# Designing a minibinder for a TnpB family protein

The target, a bacterial RNA-guided endonuclease of the TnpB family (possibly one domain of it): MEKAYKFRMYPNKKQQELINKTFGCCRFVYNKYLAKRIDVYKNDKETFTYKQCSSDLTNLKKELKWLKEPDKFSLQNALKDLDNAYKKFFKEKAGFPKFKSKKINRFSYKTNFTNGNIMYCGQHIKLPKLGMVKIRDKQVPKGRILNATI

The starting binder, 63 residues with three helices: QEKKYKYFTPEEYDEIIEEANEAQDNGDDEKYYALIKEFRKRFSVSSYSKEELEKFYASLVNN

Here is the predicted structure of the unmutated complex.
């Protein structure tokens, strides 16, 4: 049984800066590969797949150093979100994926648990790249942590 | 000389994104695909200094 826990976070100034940078990088990655997938399909009638996007992102990070600052799982999950948006379009009659604009009222990103990178520590939660982030709420998570959405 | 089209400003990035979504909403397929082609052309090769990176981040997420 999986259970979701919701905590209010109180990042310090440095943590907030990295969170904002992560939001921007995730939006950039999503939009870049949406545009690529559209153009490739229109011109060649072929699908530029999630796996190809992921491989291309690895090379892109070598050219755009600022893409290395965020939590790597956040960028990978942006690509998964794009792939899921396409699946919903084809399989569930959802609208075609739209570019993520700056006018979105709320940003978020998702990261994954690996090797103790996410940890509940009472008054804090440890998150990749952010370190110990102050939280409020007295819910005590039980079981394994699978991922977090910030 | 001025910089070429292979670099973008945060304002240009946000502007073309908004225009593309609007064109899609209006069913203007010609404009939509033209904007996507321009978006990819302008952002296909990109190199940023540390200062440009900080400006870009601020523009992408702050409001």
């Amino acid at each position: 049984m999986e259970k979701a826990y919701k905590f209010r976070m109180y990042p310090n100034k440095k943590q907030q800066e990295l969170i904002n940078k992560t939001f921007g990088c995730c939006r950039f990655v999503y939009n870049k590969y949406l545009a690529k997938r559209i153009d490739v399909y229109k011109n060649d009638k072929e699908t530029f797949t999630y796996k190809q996007c992921s491989s291309d992102l690895t090379n892109l990070k070598k050219e755009l150093k600022w893409l290395k600052e965020p939590d790597k799982f956040s960028l990978q999950n942006a690509l998964k979100d794009l792939d899921n948006a396409y699946k919903k379009f084809f399989k569930e009659k959802a609208g075609f994926p739209k570019f993520k604009s700056k006018k979105i009222n709320r940003f978020s990103y998702k990261t994954n648990f690996t090797n103790g990178n996410i940890m509940y520590c009472g008054q804090h939660i440890k998150l990749p790249k952010l370190g110990m982030v102050k939280i409020r709420d007295k819910q005590v998570p039980k079981g394994r942590i699978l991922n977090a959405t910030i | 000389q001025e910089k070429k089209y292979k670099y973008f400003t945060p304002e240009e990035y946000d502007e073309i994104i908004e225009e593309a979504n609007e064109a899609q909403d209006n069913g203007d397929d010609e404009k939509y695909y033209a904007l996507i082609k321009e978006f990819r052309k302008r952002f296909s090769v990109s190199s940023y200094s540390k200062e440009e990176l900080e400006k870009f981040y601020a523009s992408l997420v702050n409001n």

The site on the target has three parts: a helical stretch from N20 to K42, a patch around L64 and W66, and a lysine-rich loop from F96 to K103. Binder helix 1 runs along that loop, helix 2 covers target A35 and I38, and helix 3 lies against target G24, F28 and W66.

All structures and binding outcomes here are computed, not measured. Each variant is made from, and compared with, the current lead, which at first is the starting binder.

## Q24Y, V45L and N62A

Are Q24Y, V45L and N62A neutral for binding? No, together they are predicted to help, and this variant becomes the current lead.

In helix 1, Y24 rests against target F96, which glutamine only grazes. In a binder loop, V45 has no steady partner, while the longer leucine reaches target E63 and L64. Position 62 still only brushes target K102. Added hydrophobic contact probably helps, though no replacement is tested alone.

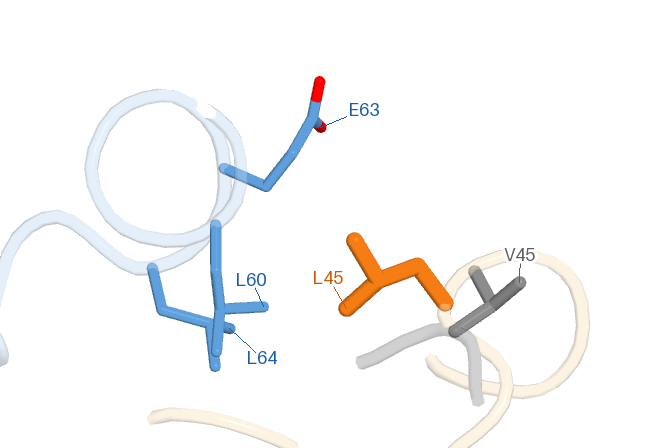
V45L beside target L60, E63 and L64, with the old side chain gray, the new one orange and target residues blue. These views use one predicted model apiece and draw its polar contacts as dashes; only those that persist from model to model count as bonds in the text.

## I17Y, E18S and L60D

Should we welcome I17Y, E18S and L60D, or worry about them? Worry: predicted binding is far worse, so the current lead stays.

In helix 3, D60 forms a salt bridge with target R27 but gives up leucine's packing against G24, F28 and W66. In helix 1, Y17 loses contact with target S101, and S18 lacks glutamate's hydrogen bond to it. Placing a charge on a nonpolar patch is one likely cost.

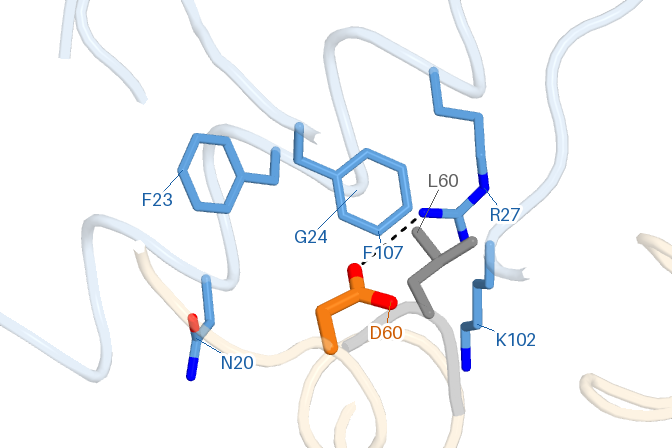
L60D among target N20, F23, G24, R27, K102 and F107, with the old binder laid onto the new pose.

## Y13S

Is Y13S an upgrade or a downgrade? It is a large predicted downgrade and is dropped.

Y13 in helix 1 hydrogen-bonds to target N31, whereas serine makes no lasting contact. The salt bridge from binder D14 to target R27 also disappears. Both side chains carry a hydroxyl, so the ring's reach and bulk seem to matter.

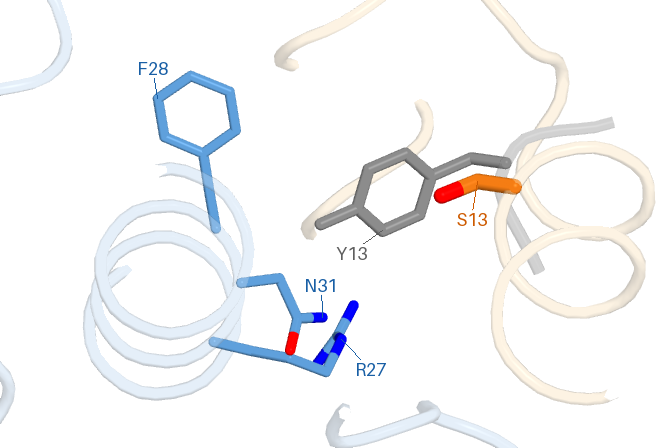
Y13S beside target R27, F28 and N31.

## E18R, I36Q and F39I

Are E18R, I36Q and F39I enhancing, neutral or detrimental? They are strongly detrimental to predicted affinity and are not kept.

In the current lead, E18 hydrogen-bonds to target S101, while I36 and F39 in helix 2 together cover target N31, A35, I38 and F99. The variant cannot be placed reliably, so its contacts are unknown. Poorer packing, or an arginine facing the positive loop, could be responsible.

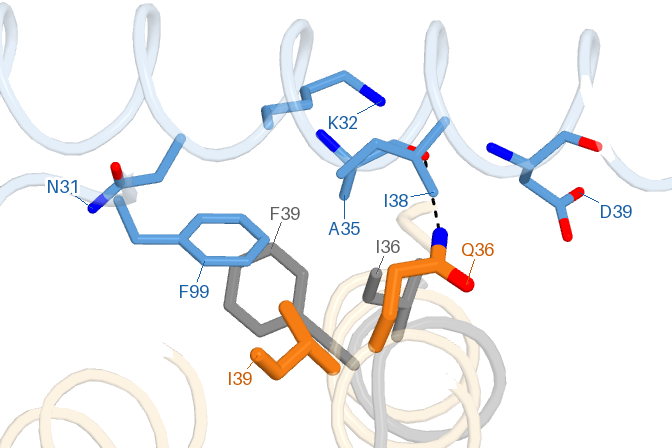
I36Q and F39I with target N31, K32, A35, I38, D39 and F99.

## F39T and F43D

Do F39T and F43D leave binding unchanged? No, they are predicted to weaken it greatly, and the current lead stands.

In helix 2, F39 lies against target N31 and A35, but threonine hardly reaches A35. D43 turns a glancing contact with target K32 into a salt bridge. That apparently cannot offset the lost packing and the loss of binder Y13's hydrogen bond.

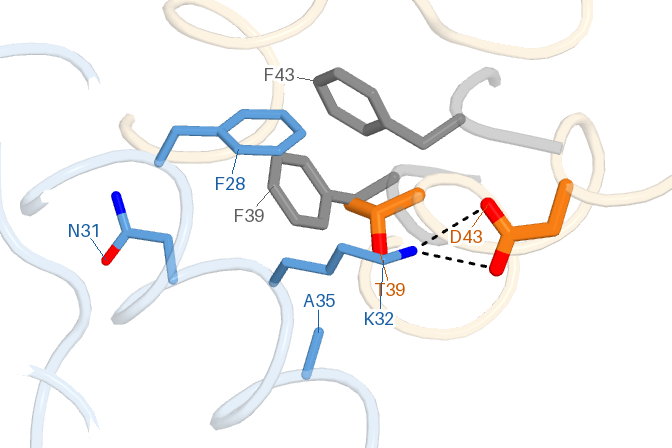
F39T and F43D near target F28, N31, K32 and A35.

## D14S and A20S

Are D14S and A20S grounds for hope or concern? Concern: binding is expected to fall sharply, so neither is kept.

In helix 1, S14 loses aspartate's salt bridge to target R27 and its contact with K102. S20 touches target F99 just as alanine does. The missing charge is a plausible cause, although a hydroxyl against that ring may also cost something.

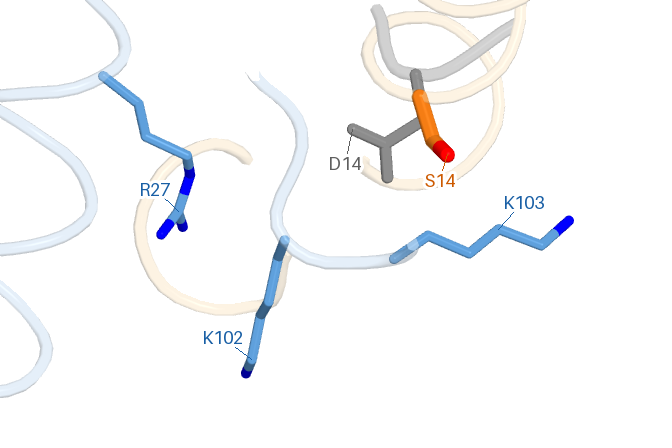
D14S near target R27, K102 and K103.

## F39H and L60Q

Is the variant with F39H and L60Q a step up or down? It is a long step down in predicted binding and is set aside.

Binder F39 normally covers target N31 and A35, and binder L60 covers target G24, F28 and W66. More polar side chains may suit these surfaces poorly, but there is no dependable model of the new complex to check.

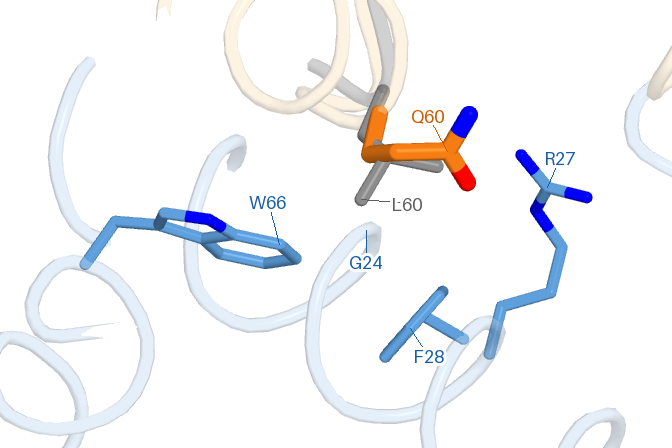
L60Q with target G24, R27, F28 and W66.

## V61T

Does V61T raise affinity, lower it or leave it alone? Predicted affinity is about the same, so the current lead keeps valine.

In helix 3, valine touches target N20 and K21, while the similarly sized threonine retains only N20. Binder Y13 loses its hydrogen bond and D14 its salt bridge, so the contacts do not readily explain the even result.

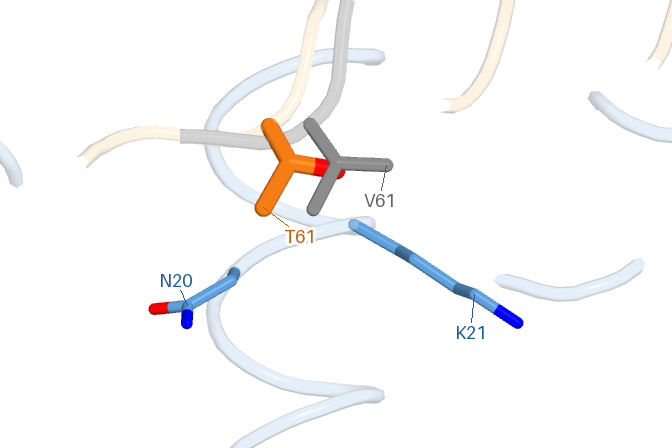
V61T beside target N20 and K21.

## Y32F

Is Y32F a neutral replacement? No, it is predicted to be beneficial and joins the current lead.

This removes a hydroxyl in helix 2, and either ring sits against target I38. Elsewhere, binder D14 gains a hydrogen bond to the backbone of target K102, and binder E18 a salt bridge with target K103. The less polar ring may suit isoleucine better, or the benefit may be indirect.

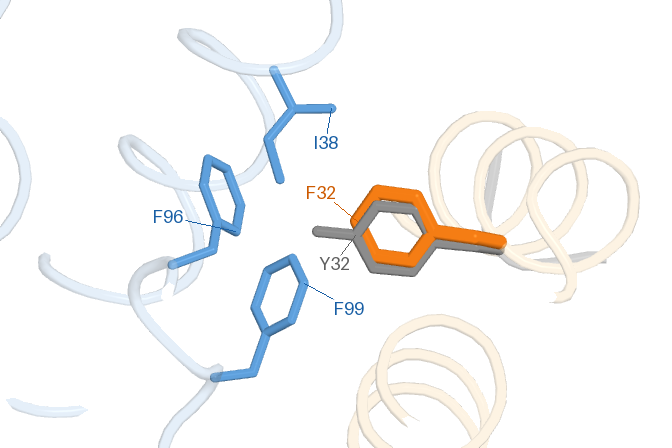
Y32F with target I38, F96 and F99.

## Y13F and N21Q

Should Y13F and N21Q make us hopeful or uneasy? Uneasy: computed binding is much poorer, and both are discarded.

In helix 1, Y13 hydrogen-bonds to target N31, and N21 to the backbone of target F99. Phenylalanine cannot make the first bond, and glutamine may be too long for the second. The variant's placement is too uncertain to confirm either explanation.

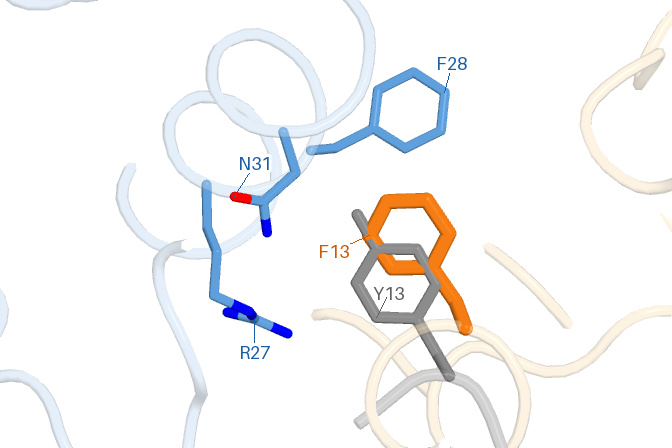
Y13F beside target R27, F28 and N31.

## L53Q and V61T

Do L53Q and V61T make an upgrade or a downgrade? They make a predicted upgrade, and both are carried forward.

In helix 3, position 53 trades packing against target L64 for a hydrogen bond to W66, a ring that binder L45 now also touches. T61 keeps valine's contacts with target N20 and K21. Since V61T alone is about neutral in an earlier lead, Q53 is the likelier contributor.

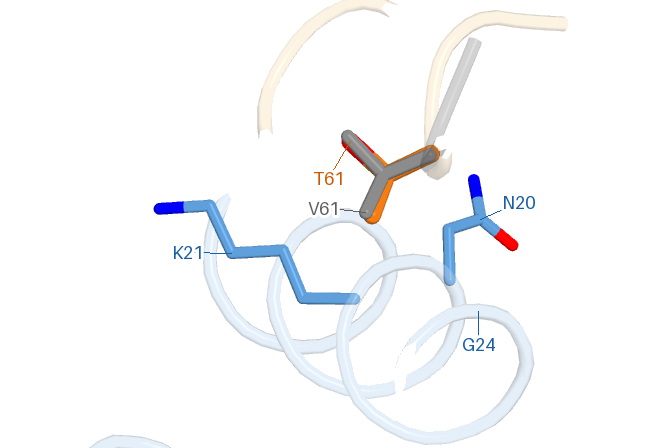
V61T near target N20, K21 and G24.

## Y33W, F39Y and R40N

How should we class Y33W, F39Y and R40N: enhancing, neutral or detrimental? The prediction is detrimental, so the current lead holds.

All three sit in helix 2. W33 keeps tyrosine's contacts with target I38 and K42, while the ring at 39 shifts from target N31 toward K32. N40 hydrogen-bonds to the backbone of target A35 but lacks arginine's salt bridge with target D39, which may account for part of the decline.

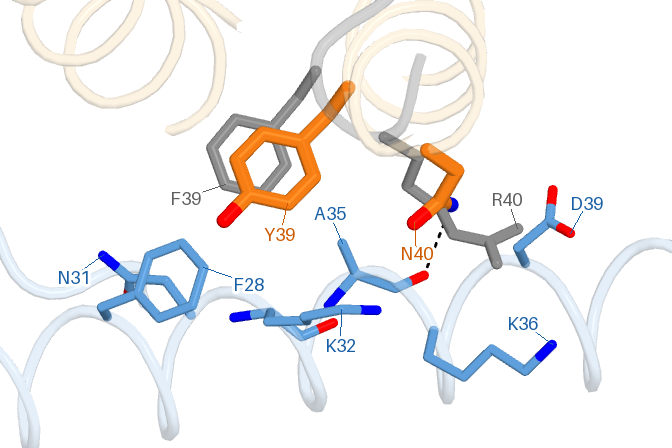
R40N and F39Y with target F28, N31, K32, A35, K36 and D39.

## K4E, I17D and R40I

Is binding indifferent to K4E, I17D and R40I? No, it is predicted to suffer badly, and none is kept.

Loop position 4 has no steady target contact either way. In helix 1, D17 pairs with target R27 but loses S101 and puts a charge against F99, where isoleucine probably fits better. I40 gives up the salt bridge to target D39, another possible cost.

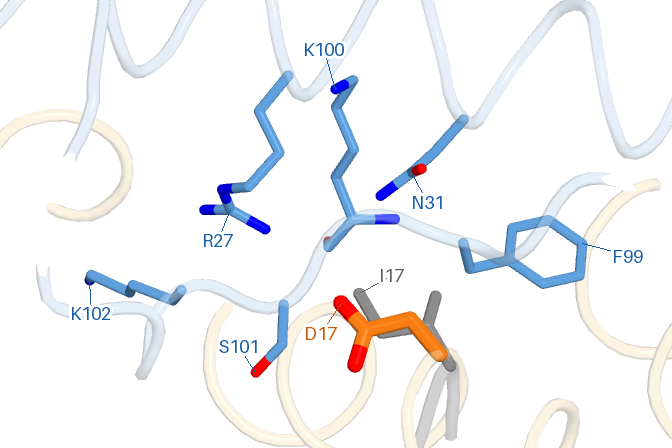
I17D among target R27, N31, F99, K100, S101 and K102.

## F39M and Q53M

Should we worry about F39M and Q53M, or welcome them? Worry: modelled binding is far weaker, so the current lead remains.

M39 touches target F99 instead of N31 and A35, the patch that phenylalanine covers. M53 lies against target L64 and W66 but loses glutamine's hydrogen bond. Hydrophobic character alone seems insufficient at one or both positions.

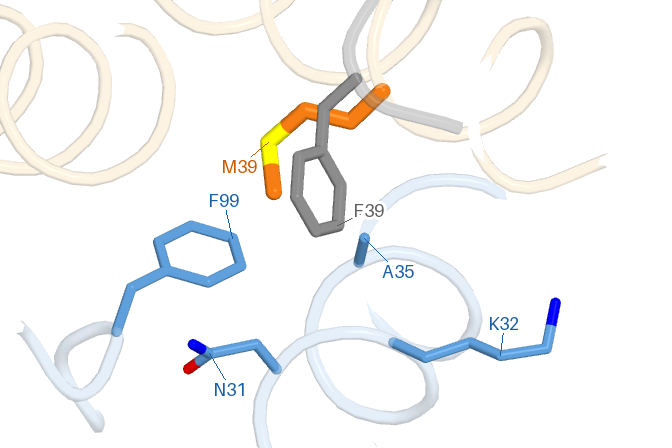
F39M with target N31, K32, A35 and F99.

## R40L

Is R40L a move up or down for binding? It is a predicted move down, so arginine stays.

Leucine touches the same target residues, A35, K36 and D39, but cannot form the salt bridge with D39. Helix 1 also loses some contact with the target loop. Arginine's charge pairing appears to be worth its closeness to the like charge of target K36.

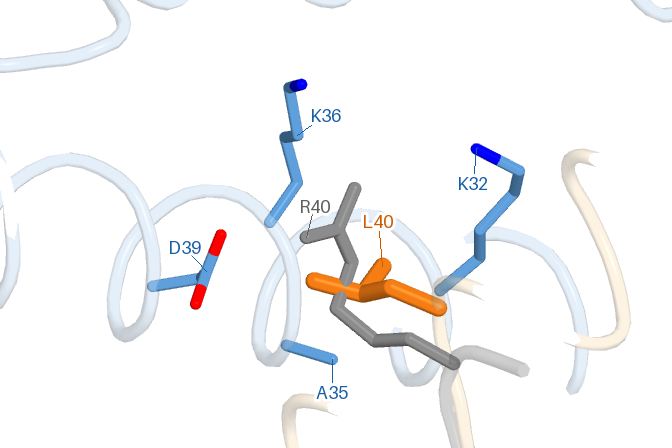
R40L beside target K32, A35, K36 and D39.

## E54Q and L60F

Are E54Q and L60F enhancing, neutral or detrimental? They enhance predicted affinity, and both enter the current lead.

In helix 3, position 54 only skims target W66 before and after. F60 retains leucine's contacts with target G24 and F28 and its backbone hydrogen bond to R27, and now lies against R27 instead of W66. A ring can stack favorably with arginine, which may explain the gain, though L60F is not tested alone.

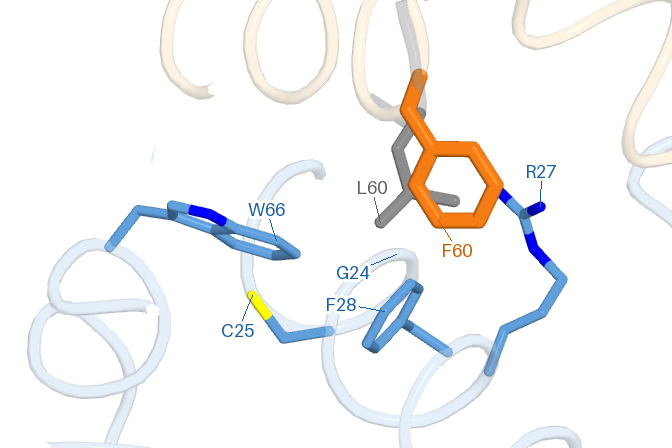
L60F among target G24, C25, R27, F28 and W66.

## R40L and A62S

Are R40L and A62S neutral together? No, they are predicted to be detrimental and are left out.

Loop position 62 hydrogen-bonds to target K102 through its backbone with either side chain. L40 again forfeits the salt bridge to target D39, and the result agrees with that of R40L alone.

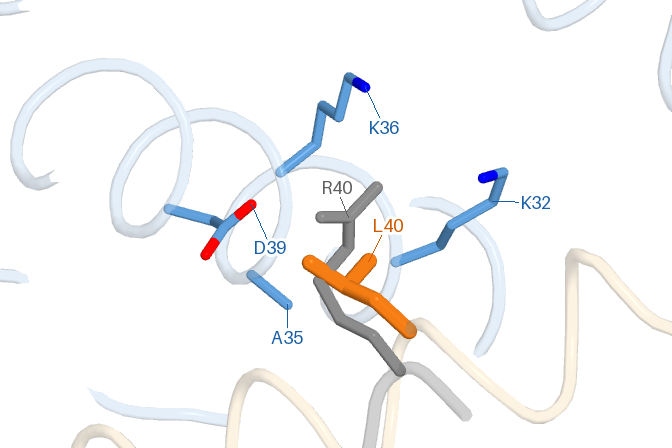
R40L with target K32, A35, K36 and D39.

## D14Q, L45V and S46N

Do D14Q, L45V and S46N give cause for hope or concern? Concern: binding is predicted to worsen, so the current lead is unchanged.

Q14 hydrogen-bonds to the target loop but lacks aspartate's salt bridge with R27. V45 touches target E63 in place of leucine's F28, L64 and W66, and N46 loses serine's faint contacts. Lost charge and shorter reach may both contribute.

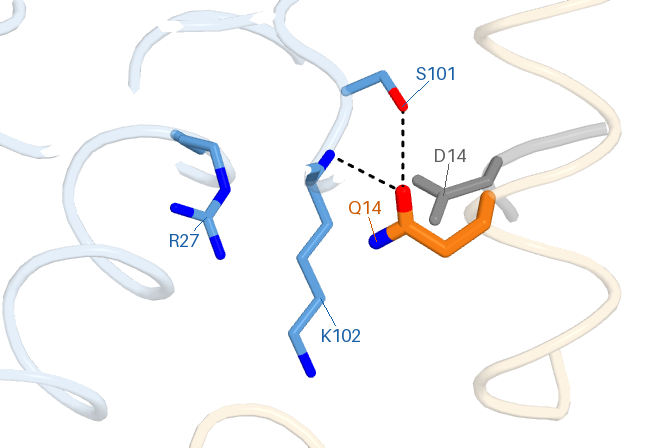
D14Q near target R27, S101 and K102.

## The overall best design

The best design carries Q24Y, Y32F, V45L, L53Q, E54Q, L60F, V61T and N62A: QEKKYKYFTPEEYDEIIEEANEAYDNGDDEKFYALIKEFRKRFSLSSYSKEEQQKFYASFTAN

It is predicted to bind far better than the starting binder, and its interface is modelled with confidence.

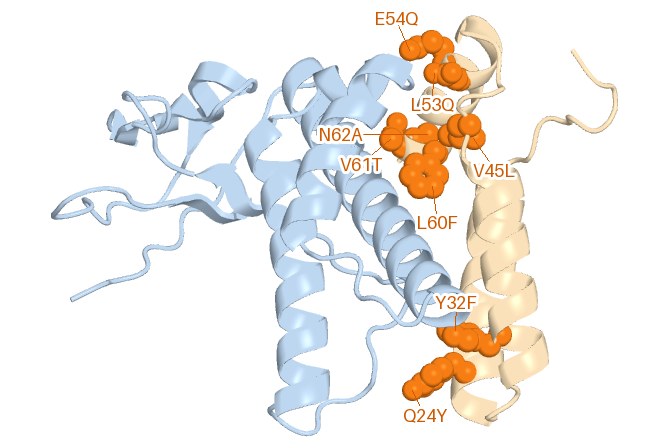
The final complex, with the target pale blue, the binder pale orange and side chains that differ from the start as orange spheres.

## What this target wants from a binder

In helix 1, the predictions favor well-placed polar groups: Y13 reaching target N31, an acidic D14 for target R27, and N21 bonding to the backbone of target F99. Binder E18 and D25 pair with target K103 and K98. Nonpolar I17 and A20 cover target F99, and aromatic Y24 meets target F96.

In helix 2, they favor F32 and I36 against target I38, F39 over target N31 and A35, and a positive R40 opposite target D39. Farther along, they favor L45 reaching target F28, L64 and W66, a polar Q53 near target W66, and an aromatic F60 against target G24, R27 and F28. Single replacements support the choices at binder positions 13, 32 and 40, while the rest are inferred from combined replacements or from contacts alone.

The predictions argue against shrinking binder Y13, removing the charge at 14 or 40, or putting charged or polar side chains at 17, 36 or 60. Every variant that replaces F39 fares worse, though each carries other replacements too. A new salt bridge appears to be a poor trade when it costs hydrophobic packing.